The starting design is a 66-residue minibinder with three helices, set against a STAS/SEC14 domain-containing protein from a BD1-7 clade bacterium.

Target sequence: MPVLFDWESEKILRVRYYDIISGDDAVDASLRMSSDPRFDDLRGGIIDTIDISENIADITHIEKLVAISRVMSKSNPRIRNAIVLNEDETTGALAALYTFLGNELVWDVEMFHTMTDARSWVMDH

Starting binder: QEYDIKKFTEKEIDEFIEDFADYLNKRAKKWKKESGKKGPPHPLAKRYSSKAGKKAIRKMLEKAKQ

A model of the two together, with the target as the first chain:
Amino acid sequence: MPVLFDWESEKILRVRYYDIISGDDAVDASLRMSSDPRFDDLRGGIIDTIDISENIADITHIEKLVAISRVMSKSNPRIRNAIVLNEDETTGALAALYTFLGNELVWDVEMFHTMTDARSWVMDH
Amino acid sequence: QEYDIKKFTEKEIDEFIEDFADYLNKRAKKWKKESGKKGPPHPLAKRYSSKAGKKAIRKMLEKAKQ
């Protein structure tokens, strides 16, 4: 599974996707995040897609992720989620679709080109 | 608002694509206003409001129905 969890602090989780990513990998990562005992104290999520070489997810996986996010946001409504983009067109489109399909979530979601900007943003609330 | 993309009609695909583009444009305007002090531009609104960008999203929606 090409997903690494990096708990940078009690309040910041960096989920690093790398190599070839499927929609099921992203769904599994979200469920893994929601079941972690540290989830209740989490305030900043960074979805790091910098090292993805190929994204084979489709838009129906984004629907699933939004549904999971809706449940998670009721359990912890205090999270900001930053998506760090790379140049892969598919990953960028899916990230933008996630923000659109998830626009009713209480979570703030935003897209960035660098980890530096993402970290600054998730910590600034 | 919940979507069931596998059951989209052609009209629903057209509406989804326009709603998506409108959403990104509104978000870009809000971001620019709120970050008028400082902040990066929001580049995806231009990409997915264009004719080429809308065609790419349509292709993704069509693939999902298969």
């Amino acid at each position: 599974m090409p997903v690494l969890f990096d708990w940078e602090s009690e309040k910041i989780l960096r989920v690093r996707y790398y190599d070839i990513i499927s929609g099921d990998d992203a769904v599994d990562a979200s469920l893994r995040m929601s079941s972690d005992p540290r989830f209740d104290d989490l305030r900043g999520g960074i979805i790091d897609t910098i090292d993805i070489s190929e994204n084979i997810a489709d838009i129906t996986h984004i629907e699933k992720l939004v549904a999971i996010s809706r449940v998670m946001s009721k359990s912890n409504p205090r999270i900001r989620n930053a998506i760090v983009l790379n140049e892969d067109e598919t990953t960028g489109a899916l990230a933008a679709l996630y923000t659109f399909l998830g626009n009713e979530l209480v979570w703030d979601v935003e897209m960035f080109h660098t980890m530096t900007d993402a970290r600054s943003w998730v910590m600034d609330h | 608002q919940e979507y069931d993309i596998k059951k989209f009609t052609e009209k629903e695909i057209d509406e989804f694509i326009e709603d998506f583009a409108d959403y990104l444009n509104k978000r870009a305007k809000k971001w620019k206003k709120e970050s008028g002090k400082k902040g990066p531009p929001h580049p995806l609104a231009k990409r997915y409001s264009s004719k080429a960008g809308k065609k790419a999203i349509r292709k993704m929606l069509e693939k999902a129905k298969q």

The binder's first helix lays Phe16, Phe20 and Tyr23 along the target helix around Phe100, while its Arg27 and Trp31 meet target Glu110 on a strand. The binder's opening loop reaches target Ile59 and Glu63, and its other helices touch target Ala93, Leu94 and Met111.

All structures and outcomes here are computed predictions, not measurements.

## Step 1: Q1M+P41T

Does Q1M+P41T weaken the interaction between binder and target?

Prediction: No, the modelled interaction tightens greatly. In the binder's opening loop, Gln1 made a backbone hydrogen bond to target Glu104, whereas Met1 only grazes that area. Thr41, in helix 2, brushes target Met111, where proline had no lasting contact. Binder Trp31 and Pro40 also settle against target Phe112 and Met111, respectively. This added packing may explain the gain, though neither change can be credited alone. Both enter the working design.

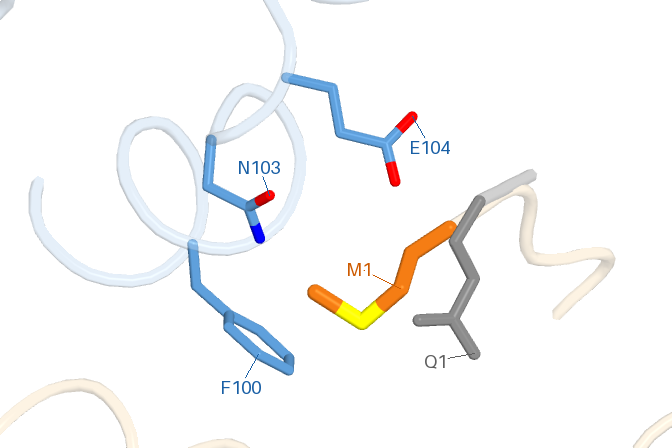
Q1M beside target Phe100, Asn103 and Glu104, with the old side chain gray, the new one orange and target residues blue. Here and below, any dashes link polar atoms that lie close in one sampled model; only those that persist from model to model count as bonds in the text.

## Step 2: R47Y+M60G

Is R47Y+M60G bad news for binding?

Prediction: Yes, computed binding worsens. Binder Arg47, in helix 2, formed a salt bridge with target Glu89, which uncharged tyrosine cannot replace. In helix 3, glycine removes a lightly contacting methionine and may loosen the helix. The binder shifts, trading several contacts for others, and the pair is dropped.

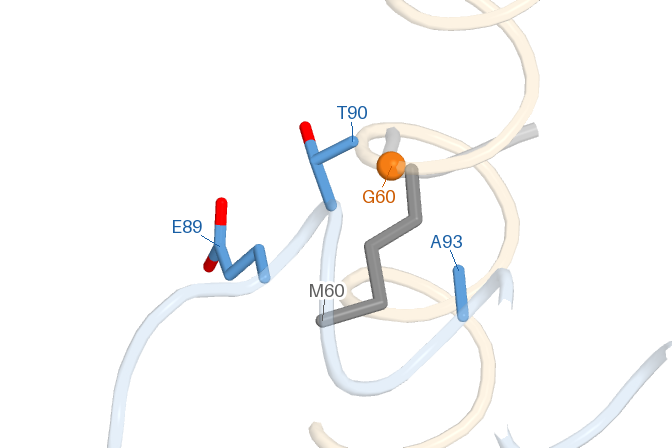
M60G near target Glu89, Thr90 and Ala93, with the old binder overlaid on the new pose.

## Step 3: M1Q+Y23F

Quick check on M1Q+Y23F: gain, loss or wash?

Prediction: Gain. The binder's restored Gln1 only skims target Arg70. In helix 1, Phe23 gives up tyrosine's hydrogen bond to the backbone of target Thr99 but keeps its ring against target Thr99, Phe100 and Asn103. Binder Arg27 gains a hydrogen bond to that asparagine. The hydroxyl seems dispensable, although the two effects cannot be separated. Both changes are carried forward.

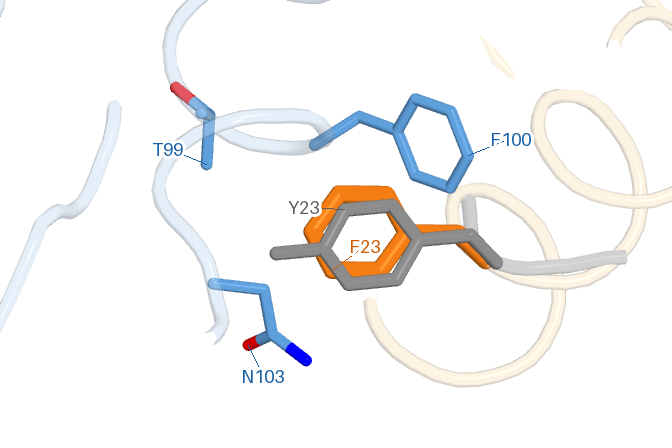
Y23F with target Thr99, Phe100 and Asn103.

## Step 4: D19S+R27W

Is D19S+R27W tolerated without loss of affinity?

Prediction: No, expected affinity falls sharply. In helix 1, Ser19 still rests on target Phe100. Binder Arg27 had hydrogen bonds to target Asn103 and the Val109 backbone, plus a salt bridge to target Glu110. Tryptophan hydrogen-bonds to that glutamate and reaches target Leu85 and Met111, but this probably cannot repay the lost charge and polar network. Neither change is kept.

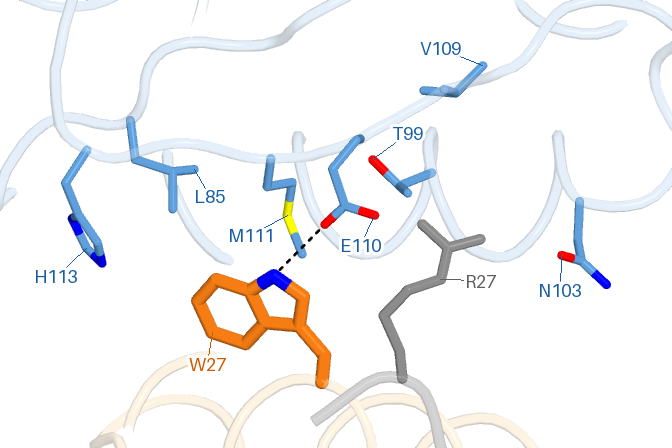
R27W among target Leu85, Thr99, Asn103, Val109, Glu110, Met111 and His113.

## Step 5: Y3E

Does the Y3E variant bind less or more avidly than the working design?

Prediction: About equally avidly. Binder Tyr3 leaned on target Leu101, and glutamate finds no stable partner, so this loop contact appears to contribute little. The working design retains Tyr3.

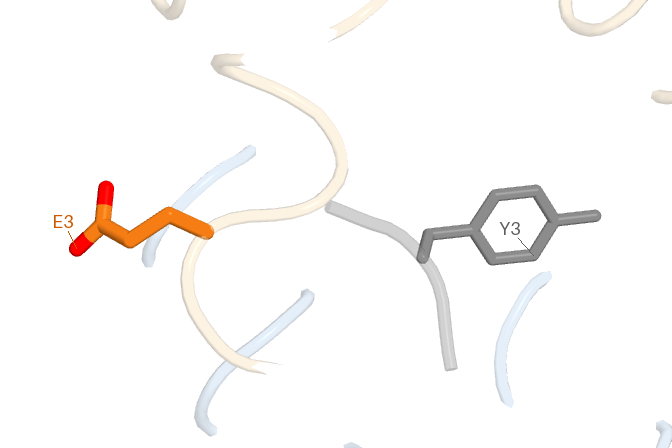
Y3E, with the old binder overlaid on the new pose and no target residue near enough to draw.

## Step 6: I5A+Y48L

In brief, what does I5A+Y48L do to binding?

Prediction: Steep decline. Binder Ala5 preserves the backbone hydrogen bond to target Glu63 but loses isoleucine's packing against target Ile59 and Glu63. In helix 2, Leu48 meets target Ala93 as tyrosine did. A lost loop anchor is a plausible cause, but either change could contribute. Both are discarded.

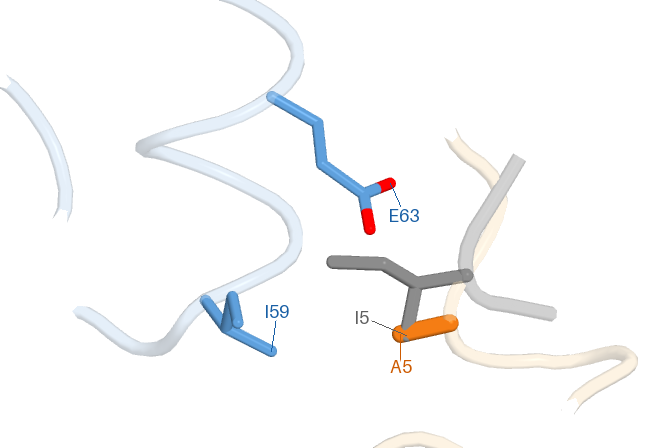
I5A with target Ile59 and Glu63.

## Step 7: E2K+D19N

Does E2K+D19N weaken the interaction?

Prediction: No, the modelled interaction is essentially unaffected. Binder Glu2 was only brushing target Arg70, and Lys2 holds no contact. Binder Asn19 lies against target Phe100 as aspartate did. Neither negative charge seems necessary, and the working design stays as it is.

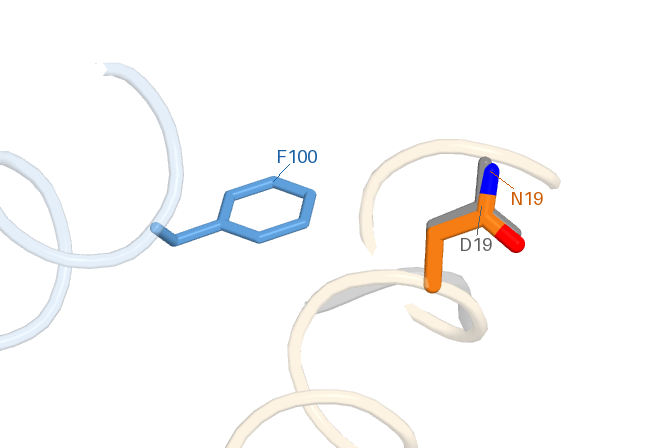
D19N beside target Phe100.

## Step 8: F16E

Is F16E bad news for binding?

Prediction: Yes, very bad news. From helix 1, Phe16 fitted against target Ile59, Leu97, Phe100 and Leu101, and glutamate keeps only the Phe100 contact. Putting a charge in this hydrophobic patch probably costs both packing and favorable contact with water. Phe16 stays.

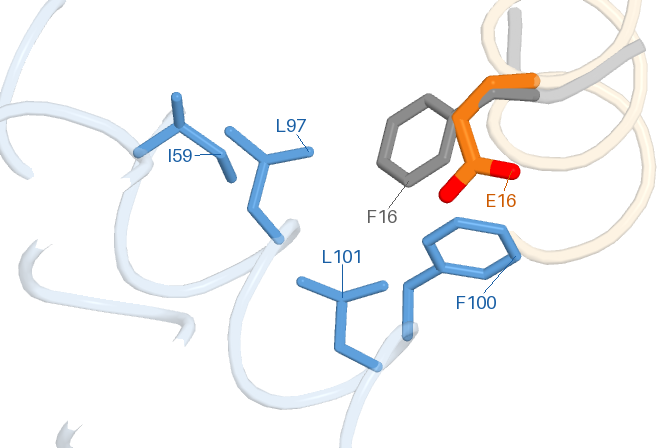
F16E with target Ile59, Leu97, Phe100 and Leu101.

## Step 9: L61G

Is L61G a gain, a loss or a wash?

Prediction: A large loss. Binder Leu61, in helix 3, only grazed target Ile59, so the contacts do not explain the size of the effect. Glycine may destabilize the helix or leave a gap in the binder's core. The change is dropped.

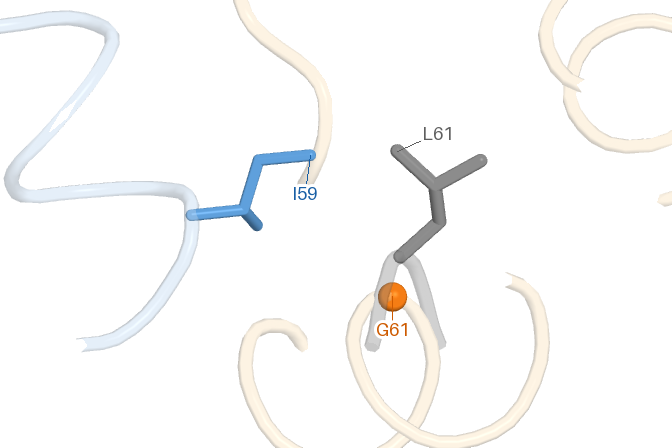
L61G near target Ile59.

## Step 10: D19T+F20T

Is D19T+F20T tolerated without loss of affinity?

Prediction: No, much of the computed affinity is lost. In helix 1, Asp19 touched target Phe100, and Phe20 covered target Ala96, Leu97 and Phe100. The variant cannot be placed reliably, so its contacts are unknown. Losing the ring may matter, as may adding two threonines, which suit helices poorly. Neither is kept.

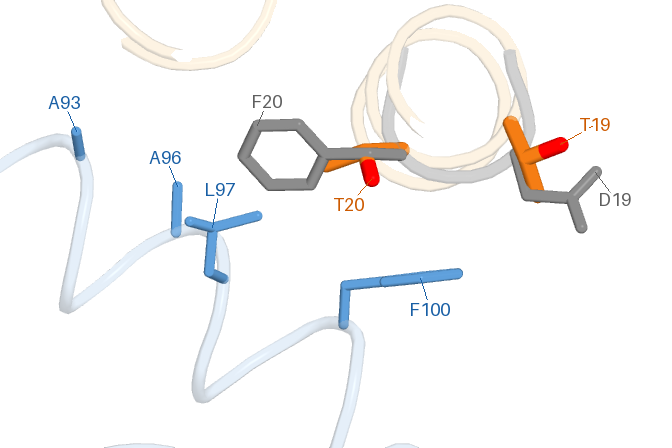
D19T+F20T with target Ala93, Ala96, Leu97 and Phe100.

## Step 11: F20Y

Does the F20Y variant bind less or more avidly than the working design?

Prediction: Far less avidly. Binder Tyr20 still covers target Ala96, Leu97 and Phe100, but binder Phe16 leaves target Ile59 and binder Arg27 loses its hydrogen bond to target Asn103. The added hydroxyl probably fits badly in this nonpolar site and disturbs its surroundings. Phe20 stays.

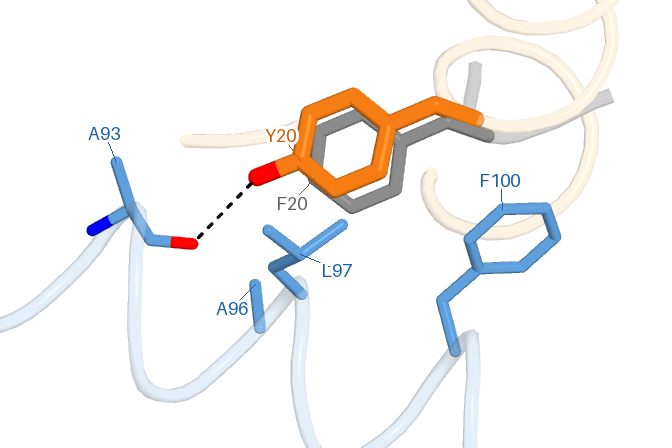
F20Y with target Ala93, Ala96, Leu97 and Phe100.

## Step 12: E2Q+F23I

In brief, how does E2Q+F23I affect binding?

Prediction: Sharp decline. Binder Gln2 loses only a glancing contact with target Arg70. Binder Ile23 reaches target Phe100 but misses Thr99 and Asn103, and binder Arg27 also lets go of that asparagine. The missing ring is the likelier cause, though it is not isolated here. The pair is dropped.

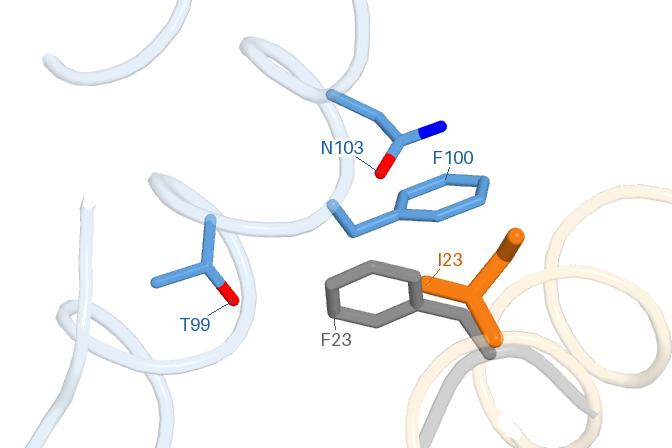
F23I with target Thr99, Phe100 and Asn103.

## Step 13: P40S+R47K

Does P40S+R47K weaken the interaction?

Prediction: Yes, the modelled interaction weakens. Binder Pro40, in the loop before helix 2, nestled against target Met111, Phe112 and His113, whereas polar serine makes no lasting contact. Binder Lys47 preserves the salt bridge to target Glu89, so the lost loop packing is the more plausible cause. Neither change is kept.

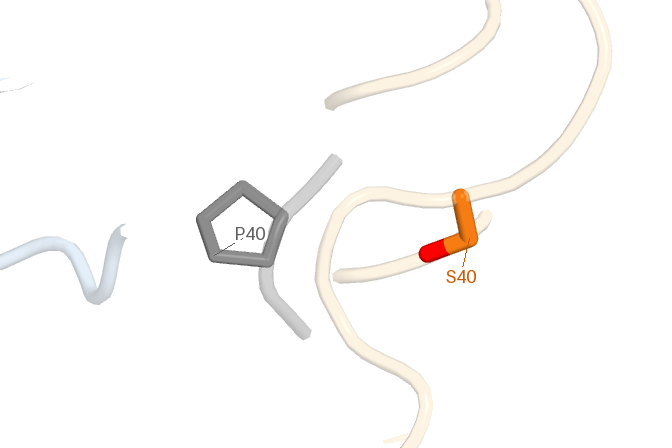
P40S, with the old binder overlaid on the new pose and no target residue near enough to draw.

## Step 14: D4N

Is D4N bad news for binding?

Prediction: No, neither good nor bad. In the binder's opening loop, Asp4 made a backbone hydrogen bond to target Glu63 despite their like charges. Asparagine removes both the repulsion and the bond, effects that may cancel. The working design retains Asp4.

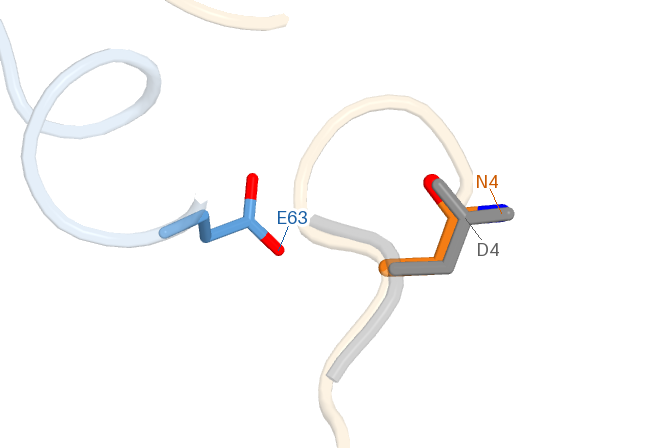
D4N beside target Glu63.

## Step 15: P40A

Quick check on P40A: gain, loss or wash?

Prediction: Gain. Binder Ala40 keeps proline's contacts with target Met111, Phe112 and His113. Binder Trp31 now reaches target Trp121, and binder Thr41 settles onto target Met111. A small nonpolar residue free of proline's backbone constraint may let the loop seat better. P40A joins the working design.

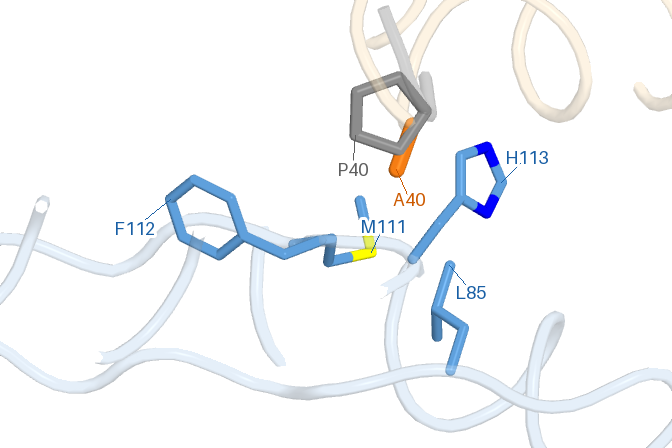
P40A with target Leu85, Met111, Phe112 and His113.

## Step 16: F23T

Is F23T tolerated without loss of affinity?

Prediction: No, expected affinity drops. Binder Thr23 touches target Phe100 but loses Thr99 and Asn103, and the opening loop sheds contacts with target Thr60 and Glu63. Threonine appears too short to span the surface that the ring covers. Phe23 stays.

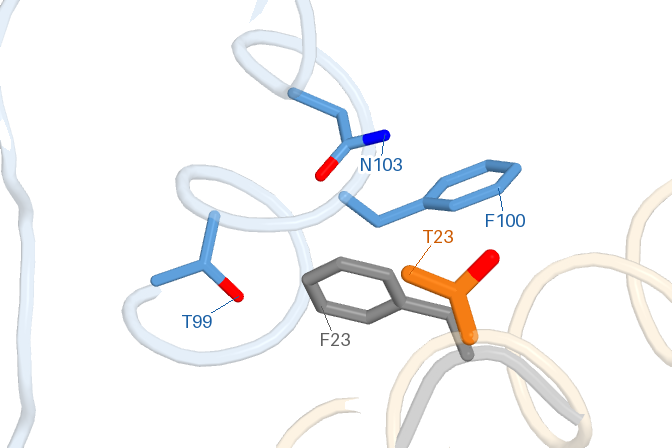
F23T with target Thr99, Phe100 and Asn103.

## Step 17: Y3E+F23L

Does the Y3E+F23L variant bind less or more avidly than the working design?

Prediction: Far less avidly. Binder Tyr3 lay against target Leu101, and binder Phe23 against target Thr99, Phe100 and Asn103. The variant's placement is too uncertain to show what replaces these contacts. Y3E alone was neutral in an earlier working design, which points toward leucine as a poor substitute for the flat ring, though a joint effect is possible. Both changes are discarded.

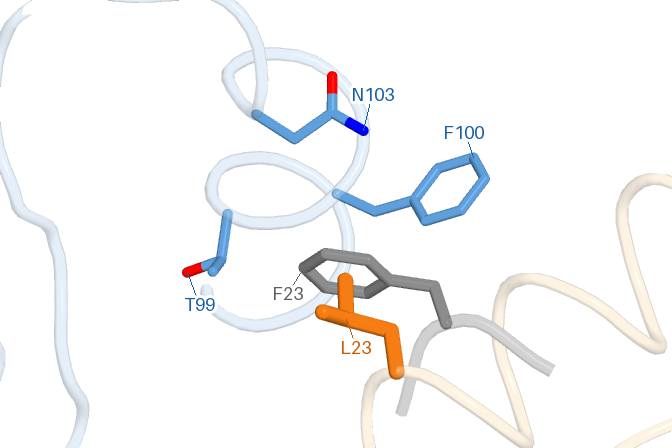
F23L with target Thr99, Phe100 and Asn103.

## The resulting design

The best design comes from step 15. It carries Y23F+P40A+P41T and is predicted to bind far better than the start, with a confidently modelled interface.

Final binder: QEYDIKKFTEKEIDEFIEDFADFLNKRAKKWKKESGKKGATHPLAKRYSSKAGKKAIRKMLEKAKQ

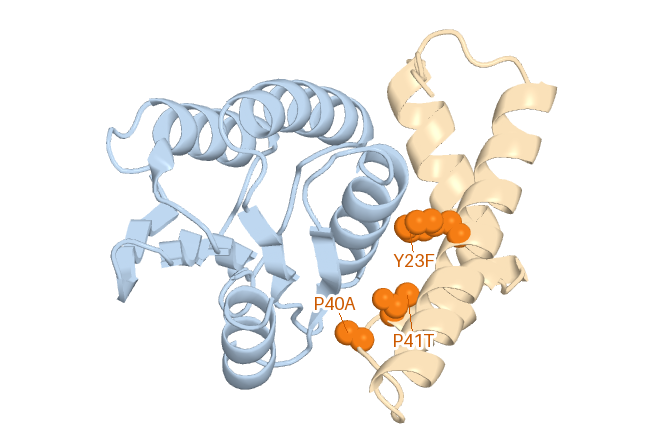
The whole final complex, with the target pale blue, the binder pale orange and side chains that differ from the start as orange spheres.

## What this target wants

The predictions favor phenylalanines at binder positions 16, 20 and 23, covering the largely hydrophobic surface around target Leu97 and Phe100. Along the target strand, they favor binder Arg27 paired with target Glu110, and a small nonpolar Ala40 against target Met111, Phe112 and His113, with binder Trp31 and Thr41 packing nearby. Paired changes suggest, less firmly, keeping a sizeable hydrophobic residue at binder position 5 and a positive charge at 47 facing target Glu89. Binder positions 2, 3, 4 and 19 appear more forgiving.

The predictions disfavor a negative charge at binder position 16, a hydroxyl on the ring at 20, smaller nonaromatic residues at 23 and probably serine at 40. They also disfavor glycine in helix 3, even where the side chain it replaces hardly meets the target.